The binder covers a largely helical surface on a YkgJ family cysteine cluster protein from an unclassified Prochlorococcus. Phenylalanine side chains form a nonpolar patch there, bordered by charged and polar residues. The binder is a nanobody that meets this surface with its loops CDR1, CDR2 and CDR3. All structures and binding outcomes described here come from computation, not measurement.

Target sequence: MIRTSMLHWKCINNCGACCRLSPEERLEALRFLDQEQTKKYFSLVDKNGWCVNYNVDSCNCNIYDERPDFCRVSNISNIFNIEQNQVELFAINCCRDQINHIYGKDSAVLKRFETEIRKK

Starting nanobody: QVQLQESGGGLVQPGGSLRLSCAASGSVDTILERGWYRQPPGKQREWVATITIGGIINYADSVKGRFAISRDNAKNTVYLQMNDLKPEDTAVYYCNAIKLFGGSWGQGTQVTVSS

Modelled complex:
């Protein structure tokens, strides 16, 4: 009998927290990217630390379906060498941290994320 | 917000051994890498060893073959086994944790290798 998870990761609309790319806020984590991924990462960062593809009006990525691999949860296991059964919880916690950093612990975005990951 | 606490430092004679521990508490689920660094007297902090979330281990050349990093995920603790200690290993040893956003340092534990 397999235990059912209470939480299910999903990307929510009108969030955009992951589009805050500022290298100085992620300096040590960027060491996990290979050379090509690093070049791509820096090519996407504007002068204010946001992704050039971030739409400030909608709080969404303009190229969502064509995102680089480091912007996709499906690639977390490859980039960080994480066991597949841990990827979903890791992704949830990373989104929590980033949303809290960008919008605050009491934000509507964080509340909406917490609601969505609890749906089946 | 990850809190780190080192322990296990002390005075040891050359050729001796010590095991350092670094316990992590708080938001440990987003840690990407745990590491050990040291600051010898009058010198800048230098890297010693790291272990990634995926278990990849790396060492500074000066400690390869003498030091071994390991972890116990159930206790959220990382260890540094230090063997064949030399006077140049004398330093304050710090552990750190790297997260996707930010990181944390411990307060340090003194290791003194002296006859």
């Amino acid at each position: 009998m397999i235990r059912t998870s209470m939480l299910h990761w999903k990307c929510i609309n009108n969030c955009g927290a992951c589009c805050r790319l500022s290298p100085e806020e992620r300096l040590e984590a960027l060491r996990f990217l290979d050379q090509e991924q690093t070049k791509k990462y820096f090519s996407l960062v504007d002068k204010n630390g946001w992704c050039v593809n971030y739409n400030v009006d909608s709080c969404n990525c303009n190229i969502y379906d064509e995102r680089p691999d480091f912007c996709r949860v499906s690639n977390i296991s490859n980039i960080f060498n994480i066991e597949q059964n841990q990827v979903e919880l890791f992704a949830i916690n990373c989104c929590r941290d980033q949303i809290n950093h960008i919008y605050g612990k009491d934000s509507a975005v964080l509340k909406r994320f917490e609601t969505e990951i609890r749906k089946k | 917000q990850v809190q780190l606490q080192e322990s296990g430092g002390g005075l040891v004679q050359p050729g001796g051994s010590l095991r350092l521990s670094c316990a992590a508490s708080g938001s440990v689920d987003t840690i990407l890498e745990r590491g050990w660094y040291r600051q010898p007297p009058g010198k800048q902090r230098e890297w010693v060893a790291t272990i990634t979330i995926g278990g990849i281990i790396n060492y500074a050349d000066s400690v390869k073959g003498r030091f071994a990093i390991s972890r116990d995920n159930a206790k959220n603790t990382v260890y540094l086994q230090m063997n064949d200690l030399k006077p140049e290993d004398t330093a304050v040893y710090y552990c750190n944790a790297i997260k996707l956003f930010g990181g944390s340092w411990g307060q340090g534990t003194q290791v003194t290798v002296s006859s």

Numbering runs sequentially along each chain, without an antibody scheme. Mutations always belong to the binder, and each variant is built from the incumbent, the best design so far.

## Threonine 28, glutamate 29

The binder is changed by Val28Thr + Asp29Glu, and predicted binding improves. In CDR1, position 28 has no lasting target contact before or after, while Glu29 rests against target Asn93 as aspartate did. The longer side chain may fit better, but the contacts do not explain the gain. Both mutations are carried forward.

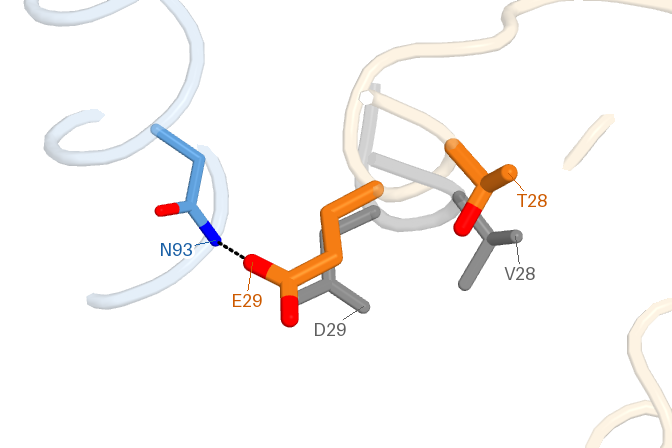
Val28Thr and Asp29Glu near target Asn93, with old side chains gray, new ones orange and target residues blue. These views use one predicted model apiece and draw its polar contacts as dashes; the discussion ignores those that don't recur across predictions.

## Alanine 30, methionine 98

Consider Thr30Ala + Ile98Met. Predicted affinity falls far below the incumbent's. Alanine still touches target Asn93 and Cys94 but lacks the hydroxyl for threonine's hydrogen bond to target Asp97, a plausible cause. In CDR3, Met98 keeps the contact with target Glu28 and also reaches Phe32.

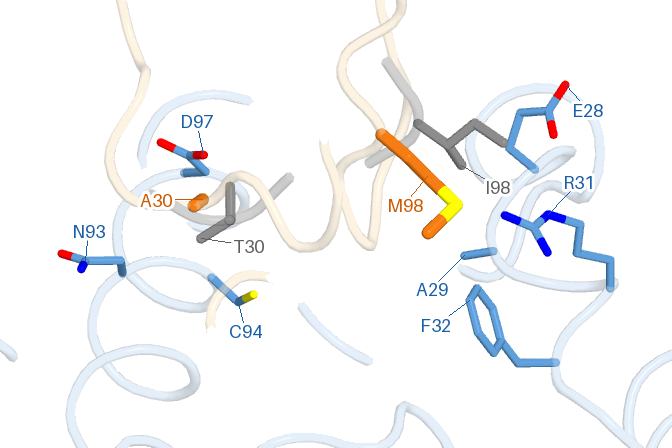
Thr30Ala and Ile98Met with target Glu28, Phe32, Asn93, Cys94 and Asp97.

## Asparagine 52, valine 100

The consequence of Thr52Asn + Leu100Val is weaker predicted binding. In CDR2, Asn52 only grazes target Phe80, where threonine sat firmly. The shorter Val100 trades target Gln98 for Phe80 and Phe90. Elsewhere, binder Glu33 loses its salt bridge to target Arg31, and binder Phe101 leaves target His101, so the cost may be spread across the interface.

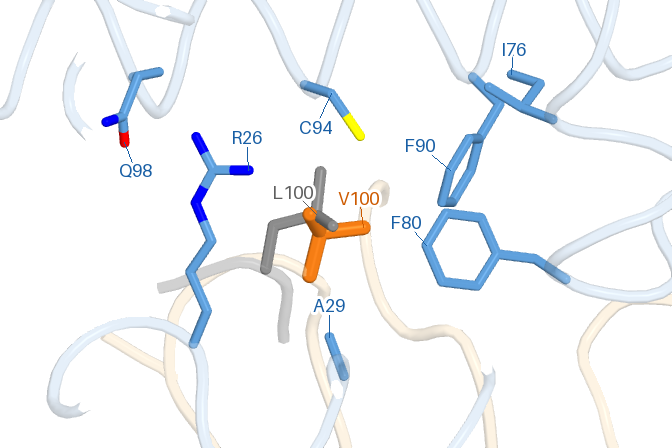
Leu100Val with target Phe80, Phe90, Cys94 and Gln98.

## Tyrosine 33, phenylalanine 53

The binder bearing Glu33Tyr + Ile53Phe is predicted to underperform the incumbent. Tyrosine keeps the contact with target Phe32 but, being uncharged, cannot form the salt bridge to Arg31. Ile53 lay against target Phe80, Ile82 and Phe90, whereas the bulkier ring retains only Phe90. Either loss could account for the result.

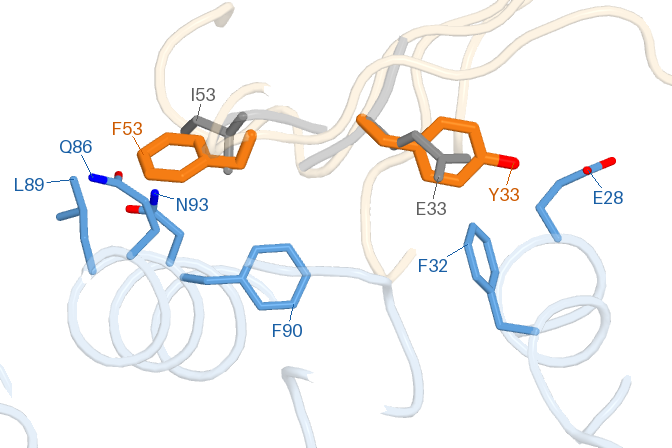
Glu33Tyr and Ile53Phe near target Phe32 and Phe90, with the old binder laid onto the new pose.

## Threonines 29 and 100

Grafting Glu29Thr + Leu100Thr onto the incumbent leaves its predicted grip about the same. Thr29 adds a hydrogen bond to target Asn93. Thr100 keeps target Cys94, exchanges Gln98 for Phe90 and makes a backbone hydrogen bond with Arg26. New polar contacts may offset lost packing, including that of binder Ile53 against target Phe80. The incumbent stays.

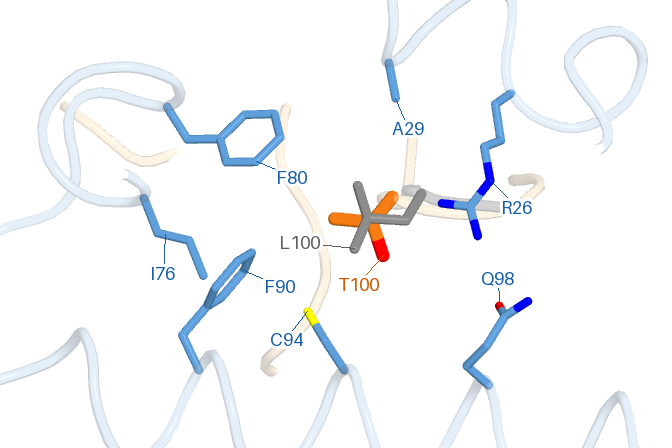
Leu100Thr with target Arg26, Phe90, Cys94 and Gln98.

## Asparagine 29, histidine 53, glutamine 98

The Glu29Asn + Ile53His + Ile98Gln variant is predicted to be a much weaker binder. It has no reliable pose, so its contacts are unknown. Polar groups replace the isoleucines that met the target's nonpolar patch and Glu28, which may make burial less favorable.

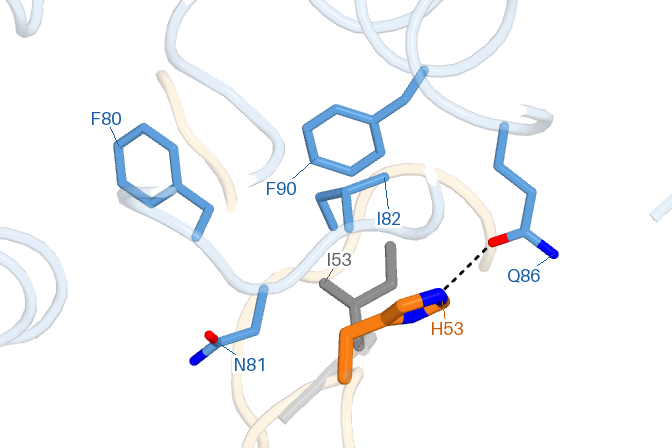
Ile53His with target Phe80, Ile82 and Phe90.

## Lysines 30 and 102

With Thr30Lys + Gly102Lys, predicted binding is severely impaired and placement becomes uncertain. Thr30 had bonded to target Asp97, and Gly102 had paired backbone to backbone with target Glu25. Lysines would complement those acids in charge, but may be too long for such close approaches.

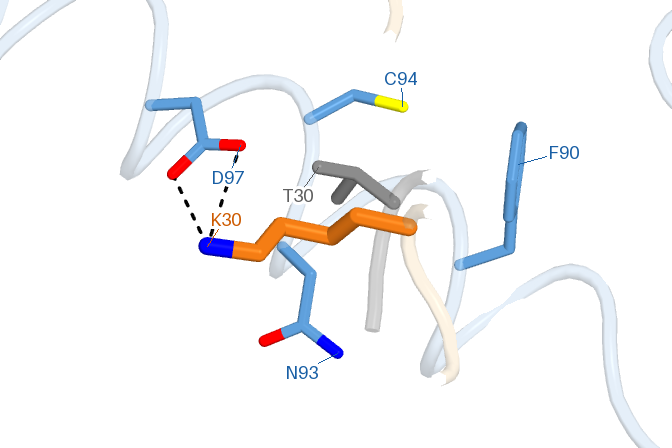
Thr30Lys with target Asn93, Cys94 and Asp97.

## Tyrosine 52, asparagine 99, valine 101

Now take Thr52Tyr + Lys99Asn + Phe101Val. Computed affinity drops sharply, and no dependable pose emerges. The mutations add bulk beside target Phe80, remove the charge that paired with target Asp97, and discard a ring that touched target Arg20, Glu25, Arg26, Gln98 and His101. Their effects cannot be separated.

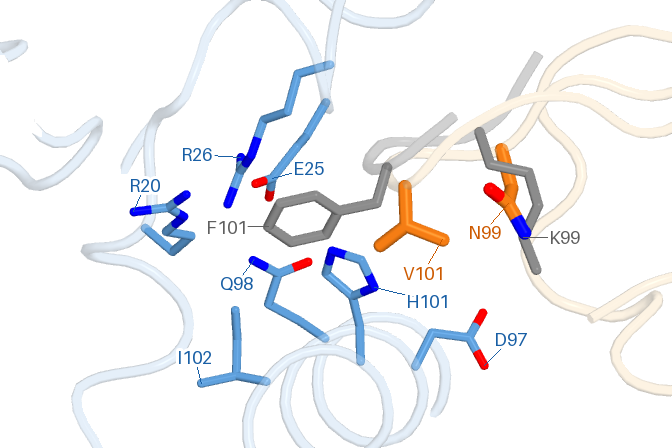
Lys99Asn and Phe101Val with target Arg20, Glu25, Arg26, Asp97, Gln98 and His101.

## Glycine 53, phenylalanine 54

Ile53Gly + Gly54Phe results in greatly weakened predicted binding. Without a side chain, position 53 leaves the nonpolar patch. Phe54 touches target Asn81, Ile82 and Glu83, but glycine's backbone hydrogen bond with target Phe80 disappears. Moving the hydrophobic bulk one residue along apparently fails to replace what was lost.

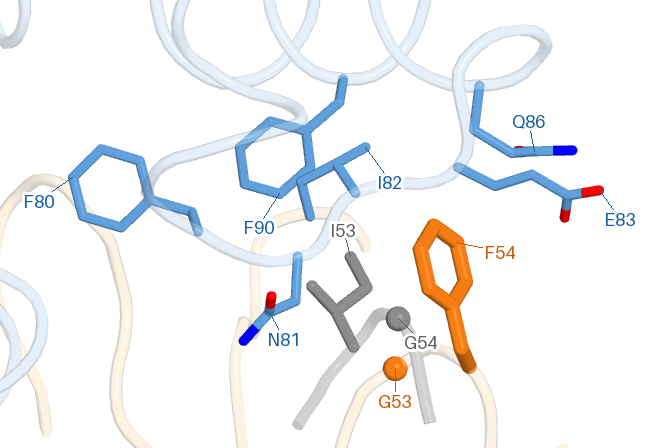
Ile53Gly and Gly54Phe with target Phe80, Asn81, Ile82, Glu83 and Phe90.

## Glutamine 30, proline 32

A binder carrying Thr30Gln + Leu32Pro is expected to fall far short of the incumbent. It cannot be placed with confidence. Glutamine may overshoot threonine's bond to target Asp97, while proline removes the leucine lying against target Phe80 and Phe90 and could distort CDR1.

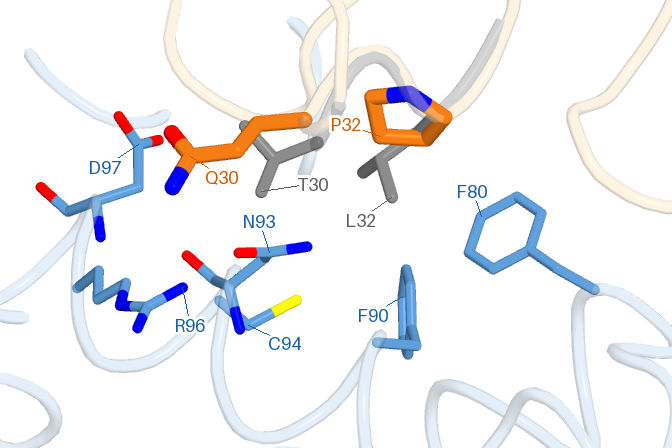
Thr30Gln and Leu32Pro near target Phe80, Phe90 and Asp97, with the variant laid onto the earlier design's pose.

## Isoleucine 99, phenylalanine 100, aspartate 101

Introducing Lys99Ile + Leu100Phe + Phe101Asp greatly loosens the modelled grip, leaving the pose unresolved. CDR3 gives up its salt bridge to target Asp97 and gains bulk where leucine met target Cys94 and Gln98. It also puts an acid in place of the ring beside target Glu25, which may invite repulsion.

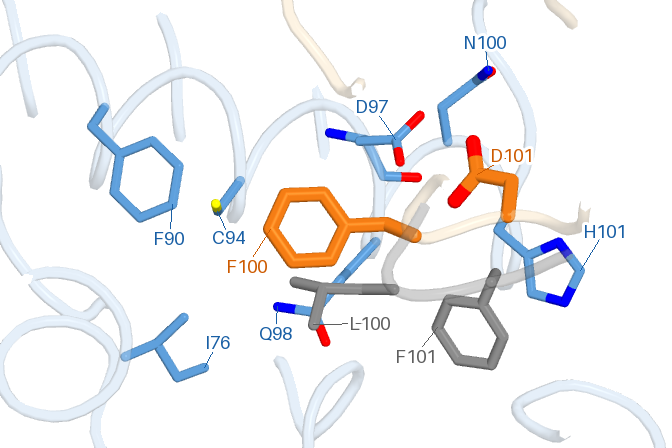
Leu100Phe and Phe101Asp near target Cys94, Gln98 and His101, with the variant laid onto the earlier design's pose.

## Isoleucine 29, leucine 54

The Glu29Ile + Gly54Leu variant is much the weaker binder in prediction, with no trustworthy pose. Isoleucine offers no polar group to target Asn93. Leucine may obstruct the close backbone approach to target Phe80, a bond also lost in the Phe54 variant.

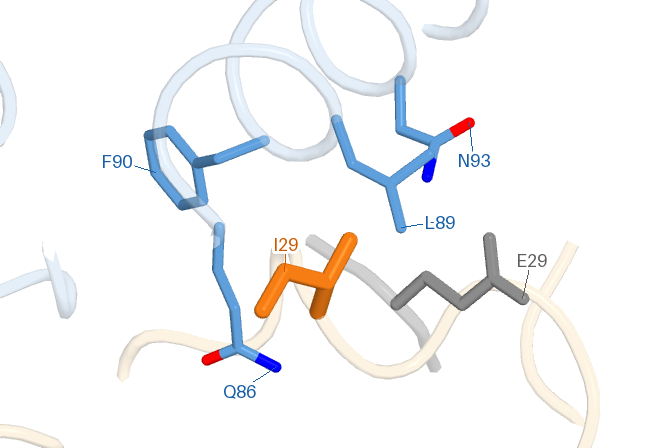
Glu29Ile with target Phe90 and Asn93.

## Arginine 52, asparagine 101

The binder is changed by Thr52Arg + Phe101Asn, and predicted binding is enhanced. Position 52 moves from target Phe80 to Phe32, despite bringing a positive charge near target Arg31. Asn101 replaces the ring's broad packing with hydrogen bonds to target Arg26 and Gln98. Either new interaction could supply the gain. This variant becomes the incumbent.

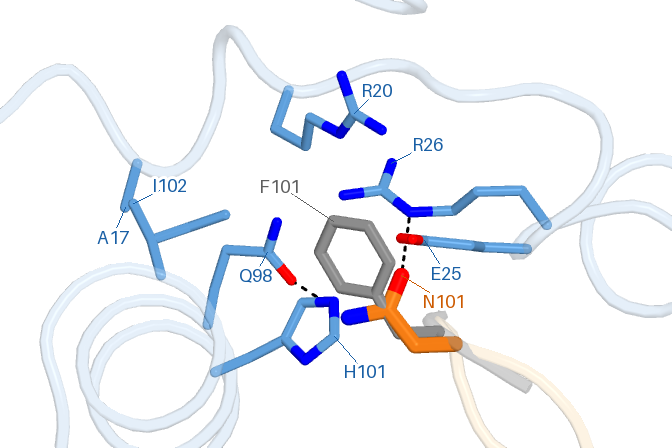
Phe101Asn with target Arg20, Glu25, Arg26, Gln98 and His101.

## Valine 98, phenylalanine 101, serine 103

Consider Ile98Val + Asn101Phe + Gly103Ser. Predicted affinity rises above the incumbent's. Val98 keeps the contact with target Glu28, which Ser103 now brushes, and Phe101 recovers its broad packing. Binder Arg52 gains a hydrogen bond to the backbone of target Arg31, and binder Leu100 regains target Gln98. The improvement therefore survives without Asn101, although no single mutation can be credited. All three are carried forward.

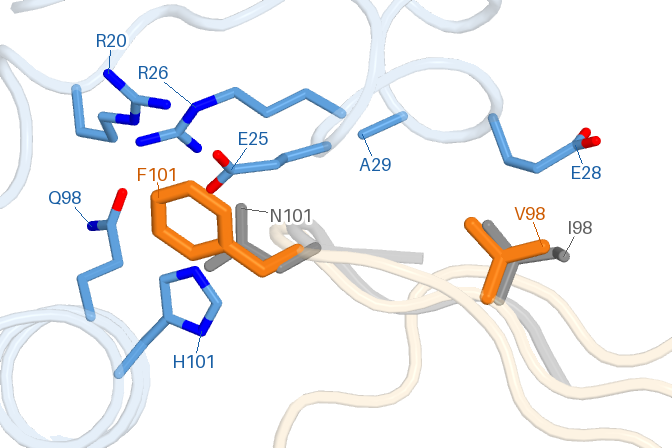
Ile98Val and Asn101Phe with target Arg20, Glu25, Arg26, Glu28, Gln98 and His101.

## Aspartates 29 and 54

The consequence of Glu29Asp + Gly54Asp is reduced predicted binding. The shorter Asp29 only skims target Asn93. Asp54 touches target Phe80 and bonds to Asn81, which glycine engaged through a backbone hydrogen bond. Binder Leu32 loses target Ala29 and Phe32, and binder Arg52 switches its bond from target Arg31 to Ile79, suggesting a less favorable seating.

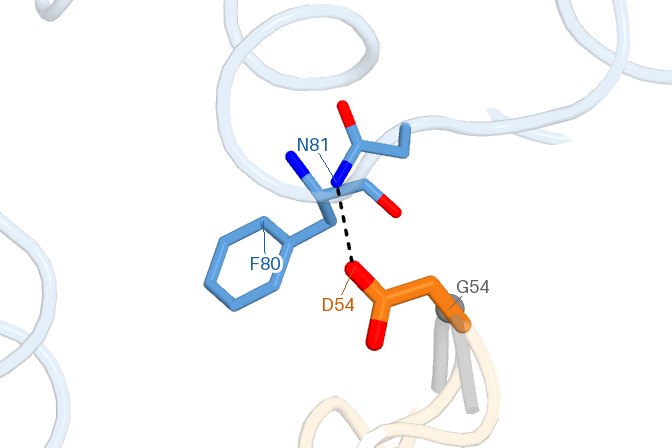
Gly54Asp with target Phe80 and Asn81.

## Aspartate 33, alanine 54, tyrosine 56

The binder bearing Glu33Asp + Gly54Ala + Ile56Tyr is predicted to perform far worse than the incumbent. Asp33 keeps the charge but loses the salt bridge to target Arg31, probably for lack of reach. Ala54 touches target Asn81 without glycine's backbone hydrogen bond, while Tyr56 meets Asn81 as isoleucine did. Binder Arg52 also loses its bond to target Arg31.

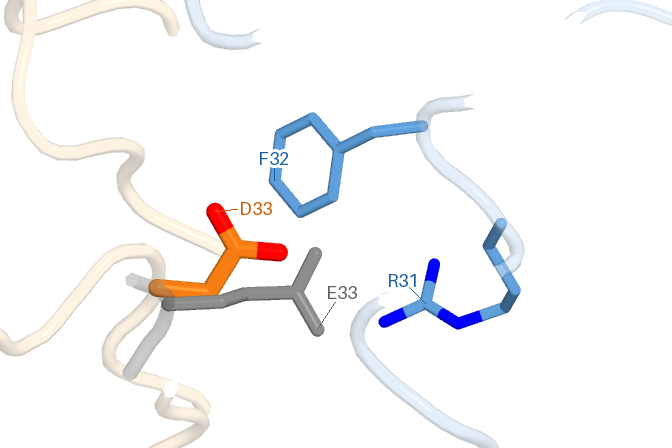
Glu33Asp with target Arg31 and Phe32.

## What the target wants

The best design is the Ile98Val + Asn101Phe + Gly103Ser variant. It differs from the start by Val28Thr + Asp29Glu + Thr52Arg + Ile98Val + Gly103Ser, has a confidently modelled interface, and is predicted to bind far better.

Final nanobody: QVQLQESGGGLVQPGGSLRLSCAASGSTETILERGWYRQPPGKQREWVATIRIGGIINYADSVKGRFAISRDNAKNTVYLQMNDLKPEDTAVYYCNAVKLFGSSWGQGTQVTVSS

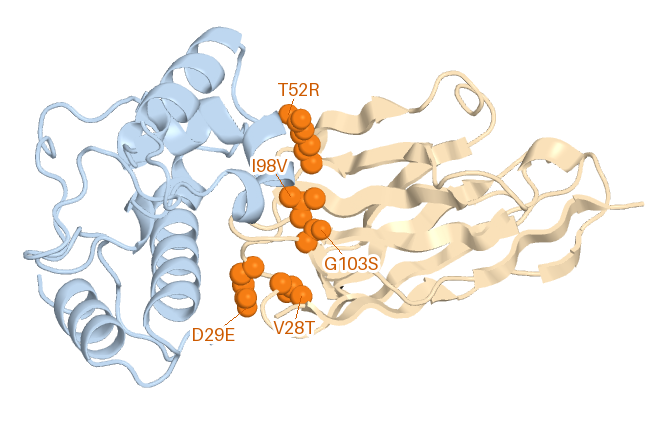
The final complex, with the target pale blue, the binder pale orange and side chains that differ from the start as orange spheres.

Because mutations came in groups, preferences at individual positions are inferences. The predictions favor aliphatic side chains, binder Leu32 and Ile53, against the target patch formed by Phe32, Phe80, Ile82 and Phe90. Around it they favor polar partners of suitable length: binder Thr30 and Lys99 for target Asp97, binder Glu33 for target Arg31, and binder Arg52 reaching target Phe32 and the Arg31 backbone.

They also favor glycine at binder position 54, and probably 102, where backbone hydrogen bonds form. There appears to be more latitude at binder positions 29 (glutamate or threonine), 98 (valine or isoleucine), 100 (leucine or threonine) and 101 (phenylalanine or asparagine).

The changes to avoid, on these predictions, are replacing Thr30 or Ile53, shortening or neutralizing Glu33, removing the charge at 99, and adding a side chain at 54.